The target was a bacterial molybdopterin dinucleotide-binding domain-containing protein. The site was a patch of strands with exposed hydrophobic side chains, bordered by loops rich in acidic residues, and the binder was a helical minibinder of 94 residues. All structures and binding effects described here were computed, not measured.

Target sequence: MTISDLRPGLMVSQYIATRSGDAERGPLIRVHPSEARKRLVEDGELVWVYTPRRHELAVLVVDDSVSPGTVVARDIAGVAPTEIIRVVKHDFDAGRSTKNLG

Starting binder: SNSKYENLSPKDREIFDRLVEELRSKGLSRRFLLALGRRLAYSYRKGKKKAKSKEEALRLISDDIELIREQFKKNGASEERFEEFIKIFIKEVQ

A model of the two together, with the target as the first chain:
């Protein structure tokens, strides 16, 4: 158990709202490899993106061109440029239901 | 080697590619769909190791299935497309 659970968020440097005609759409964030590594998330994995009022599921993509401490977000409700968000590895915890094996 | 996508049978890969073609305009990209499917398959495999029955294994991943269903619904994808998607990654559901 560490204080890393309170680590600083990422500042949204750009927000991309796609349209129905765009070739690729859907909730995604781009972060520097170091930021993904700090959060134990690999390229292409799912993350929870927390804003002040809600959280949304998105795929994390590693991108060297994104400055450490920042994030480029696409199609994520509640995310706006200049805001600080938190990014947490999504864990489909199949083990949670073992308590019902009695 | 490569992603779990390349481990899909030729038939399942064809179905997945068709789903991607139909769903990307609705905001469900290939990358997002693959991430969802990969996590679902992983969760099911882990659940099967813990479960005493198929019914229990499916119950263990029901929250994951519902999460994916909500993503499809939120983006206007049909229940039929969602069911096709689940079957690609959870072949032993039936």
């Amino acid at each position: 158990m560490t204080i890393s659970d309170l680590r600083p968020g990422l500042m949204v440097s750009q927000y991309i709202a796609t349209r129905s005609g765009d070739a690729e759409r859907g909730p995604l964030i781009r972060v520097h490899p170091s930021e993904a590594r700090k959060r134990l998330v690999e390229d292409g994995e799912l993350v929870w993106v927390y804003t002040p009022r809600r959280h949304e599921l998105a795929v994390l993509v590693v991108d060297d061109s994104v400055s450490p401490g920042t994030v480029v977000a696409r199609d994520i409700a509640g995310v706006a440029p200049t805001e600080i968000i938190r990014v947490v590895k999504h864990d489909f915890d199949a083990g949670r239901s073992t308590k019902n094996l009695g | 080697s490569n992603s779990k996508y390349e481990n899909l049978s030729p038939k399942d890969r064809e179905i997945f590619d068709r789903l991607v073609e139909e769903l990307r305009s609705k905001g469900l990209s290939r990358r997002f769909l693959l991430a969802l499917g990969r996590r679902l398959a992983y969760s099911y495999r882990k659940g099967k190791k813990k479960a005493k029955s198929k019914e229990e294994a499916l119950r263990l991943i029901s929250d994951d299935i519902e999460l994916i269903r909500e993503q499809f619904k939120k983006n206007g994808a049909s229940e039929e497309r969602f069911e096709e998607f689940i079957k690609i990654f959870i072949k032993e559901v039936q």

At the start, the binder's helix 3 laid F32, A35 and L36 against target L46, while helix 4 placed L67 against target W48 and L57. Each trial edited the working design, meaning the best design found up to that point.

## Trial 1: R39Q

Binder R39, in helix 3, lay against target L46 and F92 and formed a salt bridge with target D91. According to the prediction, the R39Q variant bound far better than the starting design. Glutamine kept the packing and traded the salt bridge for hydrogen bonds to the backbone of target L46 and H90. Elsewhere, binder K4 and Y5 reached target E45, and binder L40 met target F92. A neutral amide probably suited this partly hydrophobic spot, with its available backbone groups, better than a long charged side chain. R39Q was carried forward.

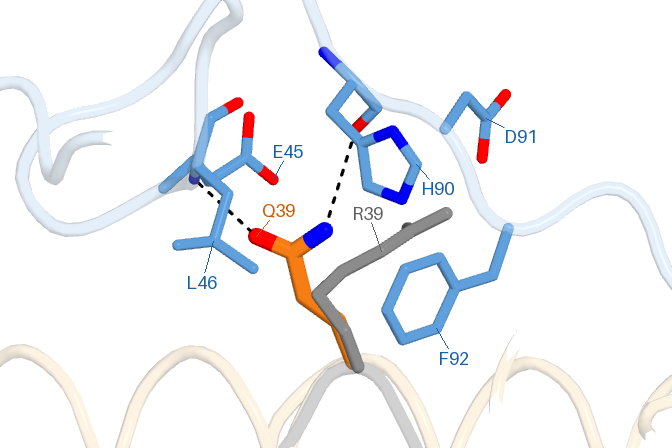
R39Q with target E45, L46, H90, D91 and F92; in close-ups the old side chain is gray, the new one orange and target residues blue. In every panel, a dashed line is a polar contact in that particular model; the text follows the consensus of the predictions, so the two can differ.

## Trial 2: G27E

G27, in a binder loop, only grazed target R25, G26 and P27. Carrying G27E, the binder formed a predicted interaction far weaker than that of the working design. Glutamate found no stable partner, and binder K4, Y5 and S43 lost polar contacts. The loop may have needed glycine's flexibility, or the added negative charge may have been unwelcome near an acidic surface.

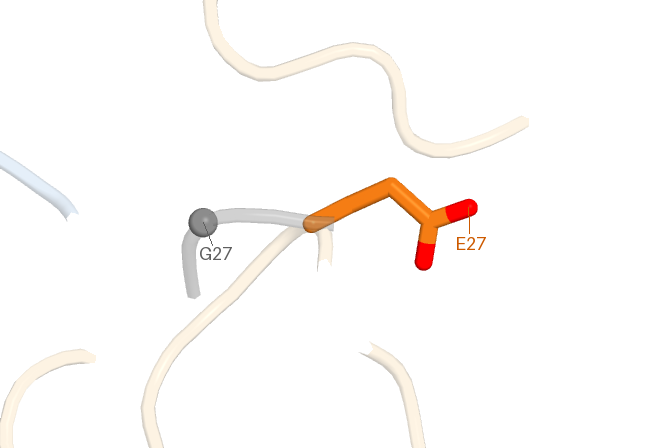
G27E, with the old binder laid onto the new pose and no target residue near enough to draw.

## Trial 3: L67F

Binder L67, in helix 4, rested on target W48, L57 and F92. In the L67F variant, predicted recognition of the target was essentially intact. Phenylalanine kept those partners and added target H90, while binder K4 and Y5 lost target E45 and binder F32 lost target A58. The patch apparently accepted a larger hydrophobic group without rewarding it, and leucine stayed.

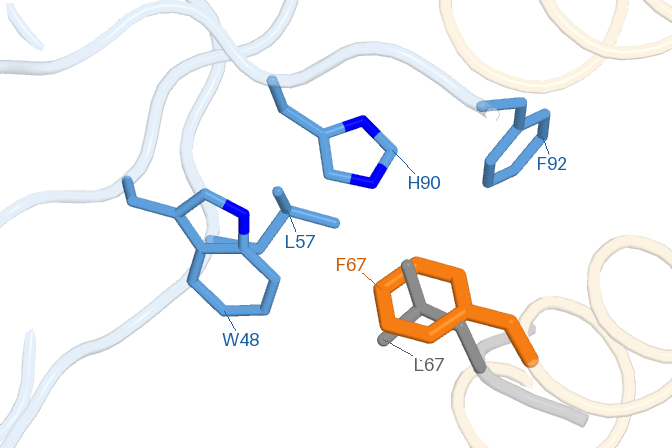
L67F with target W48, L57, H90 and F92.

## Trial 4: L60V

Binder L60, also in helix 4, touched target A94. According to the structural model, L60V decreased binding. Valine still reached A94, but binder L40 lost target F92, and binder S43 lost its hydrogen bond to the target A94 backbone. Valine is shorter and less suited to helices than leucine, so it may have supported the neighboring contacts less well.

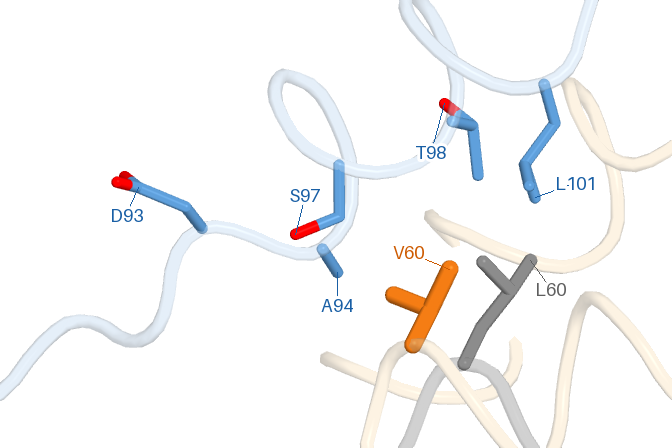
L60V with target D93, A94, S97, T98 and L101.

## Trial 5: I68D

Binder I68, in helix 4, made only glancing contact with target F92. The I68D variant was expected to lose a great deal of affinity. It could not be placed reliably on the target, so its contacts were unknown. Isoleucine may have helped hold the binder's helices together, a job for which a short, charged aspartate is poorly suited.

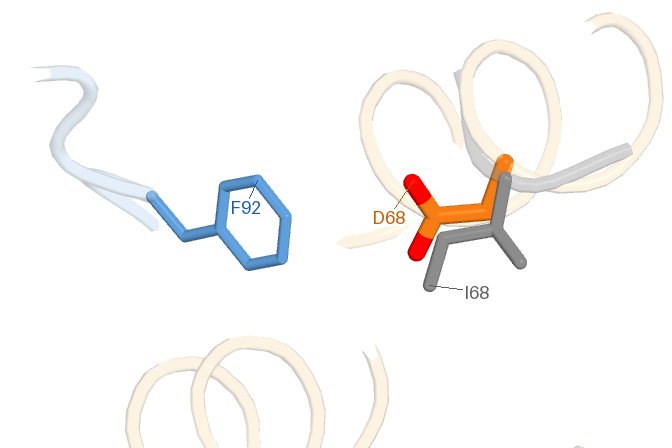
I68D near target F92, with the variant laid onto the earlier design's pose.

## Trial 6: L60I and D64Y

In helix 4, binder L60 touched target A94 and binder D64 touched target F92. The variant with L60I and D64Y was predicted to bind worse than the working design. Both new side chains met target F92, and the tyrosine also met target H90. However, binder Q39 lost its hydrogen bond to the target L46 backbone, and binder K4 and Y5 let go of target E45. The new packing may have displaced polar contacts, though neither edit could be blamed alone.

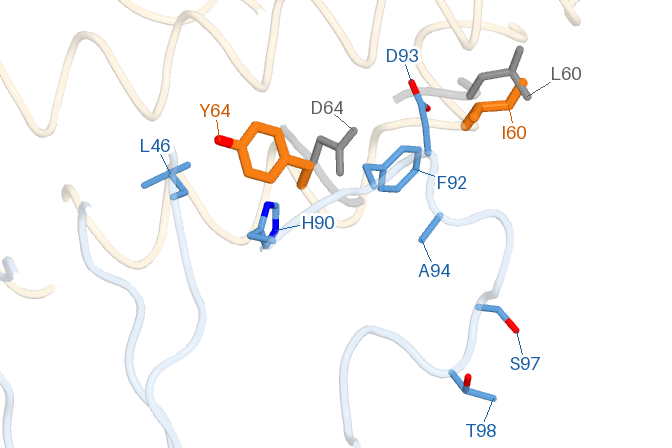
L60I and D64Y with target L46, H90, F92, A94 and nearby residues.

## Trial 7: K50M

Binder K50, in helix 3, donated a hydrogen bond to the backbone of target G95. With K50M, the modelled interaction was weaker than that of the working design. Methionine only brushed target A94, and polar contacts from binder K4, Y5 and S43 disappeared. Its side chain resembles lysine's in length but cannot donate a hydrogen bond, which probably loosened the hold on this target loop.

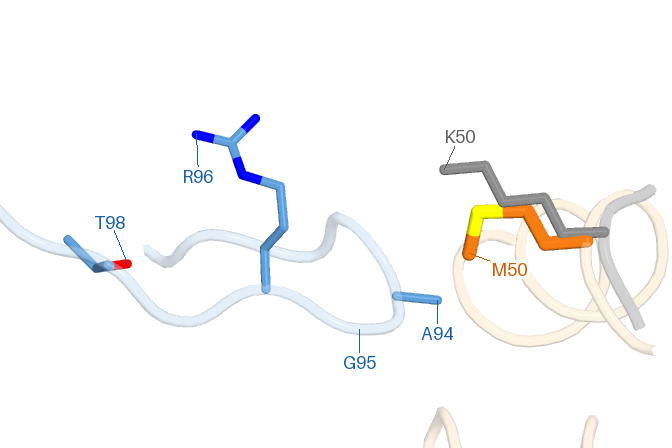
K50M with target A94, G95, R96 and T98.

## Trial 8: I68R

This edit again replaced binder I68, which sat at the fringe of target F92. In the I68R variant, computed recognition of the target was poorer. Arginine pressed against F92, but binder L40 and L67 lost their contact with that ring, and binder S43 lost its bond to target A94. Both charges had now fared worse than isoleucine, suggesting that the position needed a hydrophobic side chain.

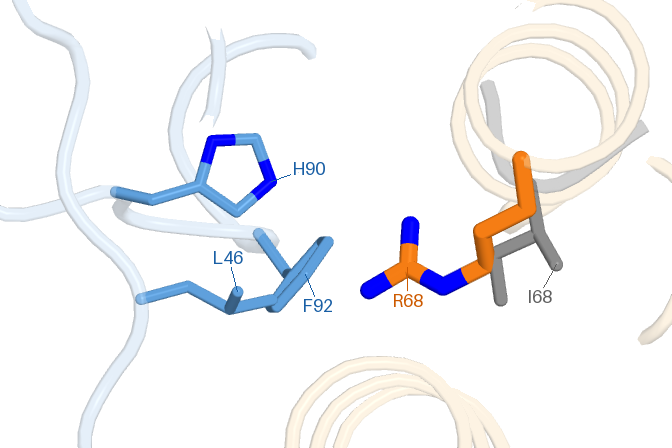
I68R with target L46, H90 and F92.

## Trial 9: S43W

Binder S43, in helix 3, sat against target F92 and hydrogen-bonded to the backbone of target F92 and A94. According to the model, S43W sharply decreased binding. No trustworthy arrangement of the complex emerged. Serine's small hydroxyl had allowed a close approach to the target loop, where tryptophan probably had too little room.

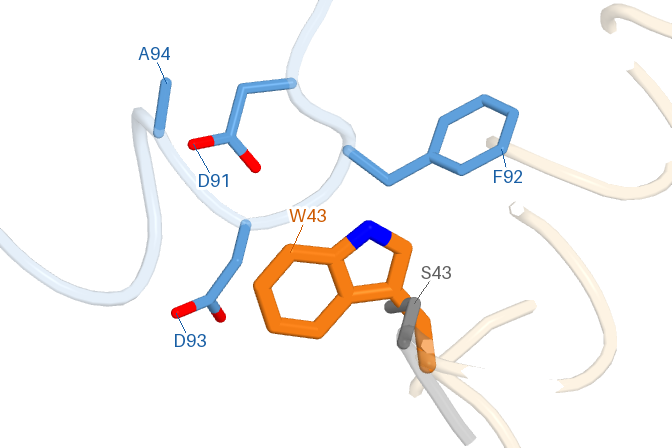
S43W with target D91, F92, D93 and A94.

## Trial 10: K4Y and S29K

Binder K4, in helix 1, formed a salt bridge with target E45 while lying near the like charge of target K89. Binder S29, in a loop, lightly touched target E24, R25 and R74. The variant with K4Y and S29K was predicted to lose much of its affinity. Its placement was too uncertain to give contacts. One edit removed a salt-bridging group and the other may have put a positive charge near target arginines, but their effects could not be separated.

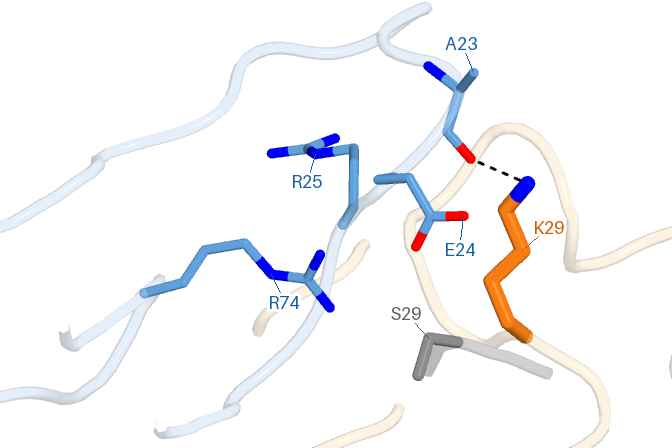
S29K with target A23, E24, R25 and R74.

## Trial 11: L67R

Binder L67 occupied the hydrophobic patch of target W48, L57 and F92. According to the prediction, the L67R variant bound far worse than the working design. Arginine still met target W48 and F92 but no longer L57. Binder Q39 gained a hydrogen bond to target H90 and lost the one to the target L46 backbone. Since phenylalanine had been tolerated, the likely problem was the cost of burying a charge.

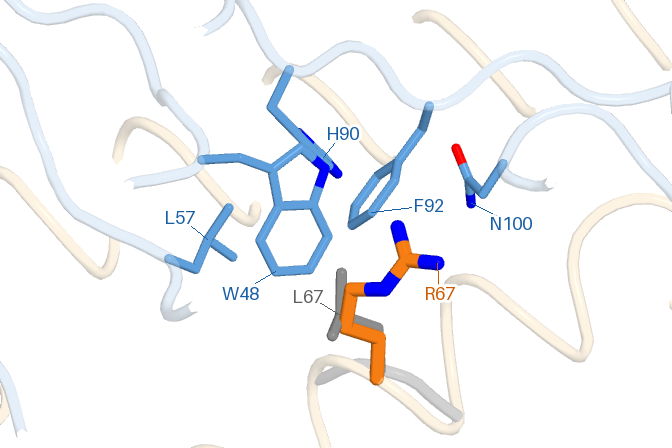
L67R with target W48, L57, H90, F92 and N100.

## Trial 12: K4D and L67H

Binder K4 paired with target E45, and binder L67 covered target W48, L57 and F92. Carrying K4D and L67H, the binder formed a much weaker computed interaction. Aspartate made no lasting contact, histidine only skimmed target W48 and F92, and binder Y5, Q39 and L40 lost contacts too. Repulsion from target E45 and a more polar group on the hydrophobic patch were both plausible causes.

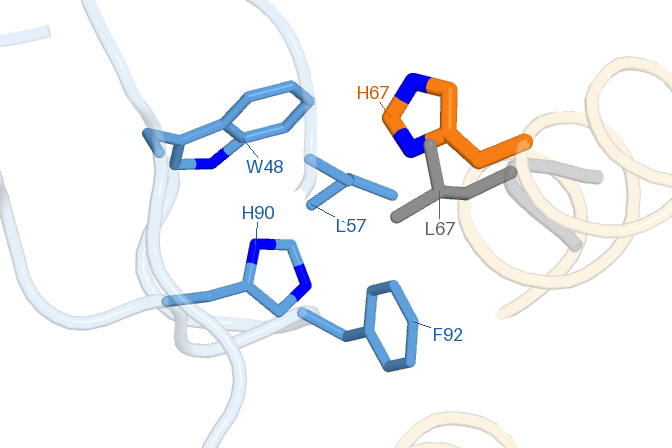
L67H with target W48, L57, H90 and F92.

## Trial 13: S43F

Binder S43 held the backbone of target F92 and A94 through hydrogen bonds. In the S43F variant, predicted recognition was far poorer. Phenylalanine lay against target D91 and F92 without those bonds. Binder S29 gained a backbone hydrogen bond with target R25, but binder F32, Q39 and L40 lost contacts. Together with S43W, this suggested that a bulky ring could not replace a small hydrogen-bonding group here.

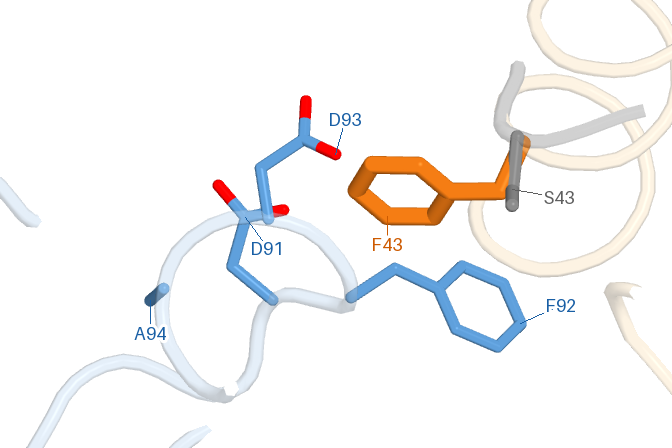
S43F with target D91, F92, D93 and A94.

## Trial 14: R31K

Binder R31, in helix 3, formed a salt bridge with target E24 and leaned on target V59 and V61. According to the structural model, R31K greatly increased binding. Lysine stayed against the valines but lost the salt bridge, and nothing was gained elsewhere, so the contacts did not explain the improvement. R31K joined R39Q in the working design.

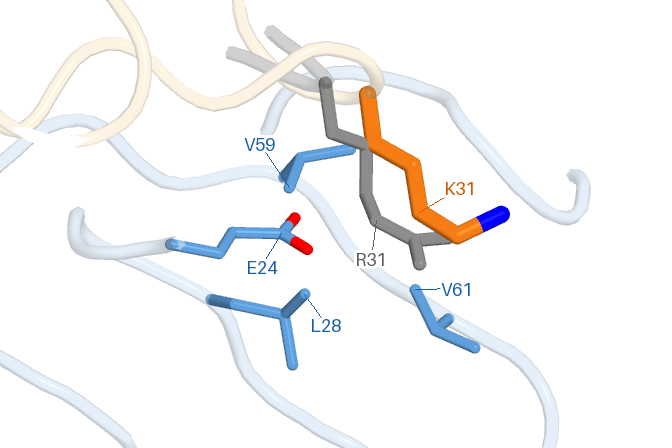
R31K with target E24, L28, V59 and V61.

## Trial 15: K46Q

Binder K46, further along helix 3, formed a salt bridge with target D93. The K46Q variant was expected to lose affinity relative to the updated working design. Glutamine had no persistent partner, and binder K4 and Y5 parted from target E45. A positive charge probably suited this acidic loop better than a shorter, neutral amide.

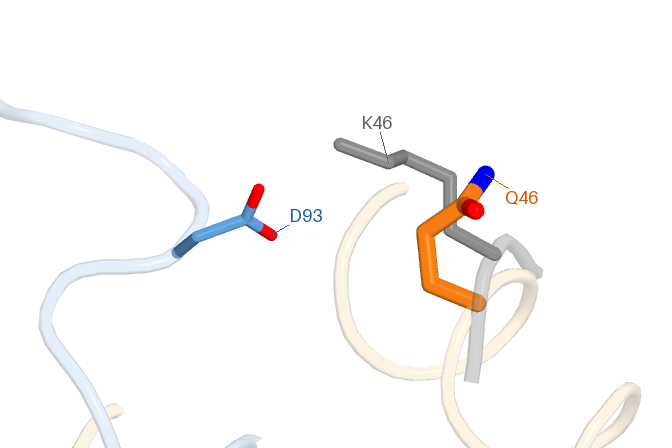
K46Q with target D93.

## Trial 16: S3A and Q39Y

Binder S3, in helix 1, had no stable contact with the target. Binder Q39 touched target E45, L46 and F92 and hydrogen-bonded to the backbone of target L46 and H90. The variant with S3A and Q39Y was predicted to bind better than the working design.

Alanine likewise found no partner, while tyrosine lay against target L46, H90 and D91 and bonded to the backbone of target D91 and F92. The binder shifted: its R30 reached target E24, its A35 met target V59, and its R38 paired with target E42, as its K4 and Y5 left target E45. Tyrosine's combination of a broad ring and a hydroxyl offered a plausible explanation, but neither edit was tested alone. Both were carried forward.

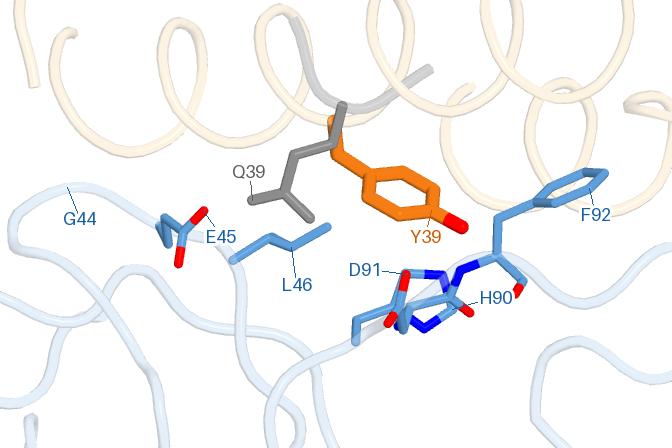
Q39Y with target G44, E45, L46, H90, D91 and F92.

## Trial 17: D64F

In the shifted pose, binder D64 in helix 4 hydrogen-bonded to target H90. Carrying D64F, the binder formed a weaker predicted interaction than the working design. Phenylalanine touched target L46 and H90 but could not keep the hydrogen bond, and binder R38 lost its salt bridges with target E42 and E45. A ring here may have disturbed helix 3's fit, which would also agree with the earlier variant containing D64Y.

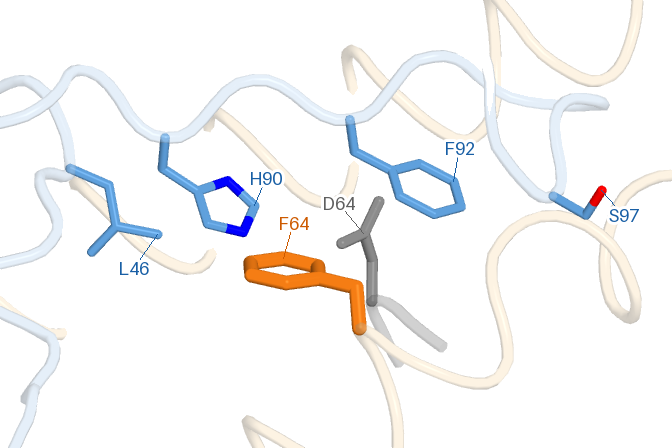
D64F with target L46, H90, F92 and S97.

## The final design

The best design overall came from trial 16. It differed from the start by S3A, R31K and R39Y, and it was predicted to bind far better, with a confidently modelled interface.

Final binder: SNAKYENLSPKDREIFDRLVEELRSKGLSRKFLLALGRYLAYSYRKGKKKAKSKEEALRLISDDIELIREQFKKNGASEERFEEFIKIFIKEVQ

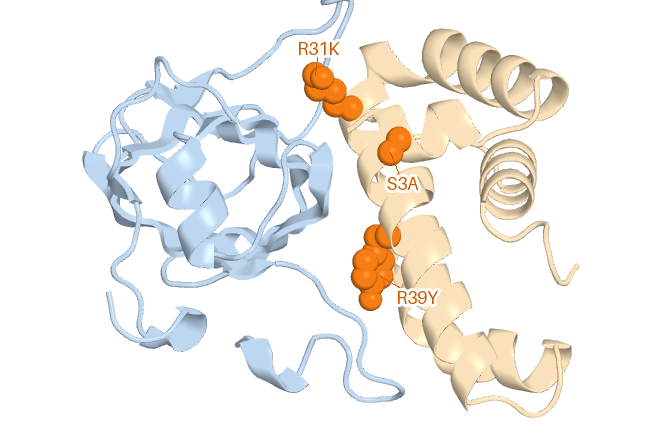
The whole final complex, with the target pale blue, the binder pale orange and side chains that differ from the start as orange spheres.

## What this target wanted from a binder

The predictions favored a hydrophobic center with polar contacts around it. Binder F32, A35 and L36 covered target L46 and its neighbors, although they were never edited. Binder position 67 needed a hydrophobic side chain against target W48 and L57, with leucine and phenylalanine about equal. At the rim of the final model, binder R38 paired with target E42 and E45, and binder K74 with target E56.

At binder position 39, the predictions favored a neutral side chain able both to pack and to hydrogen-bond to the target backbone: glutamine over arginine, and then tyrosine in the company of S3A. At binder position 31, beside target V59, they preferred lysine to arginine, for reasons the contacts left open. They also favored keeping the binder's glycine at 27, small serine at 43, lysines at 46 and 50, leucine at 60, aspartate at 64 and isoleucine at 68.

The changes to avoid in the binder were charge at 67 or 68, glutamate at 27, aromatic bulk at 43 or 64, and neutral replacements for the lysines at 46 and 50. New packing alone was a poor guide to predicted affinity, since several variants gained it while giving up hydrogen bonds or salt bridges.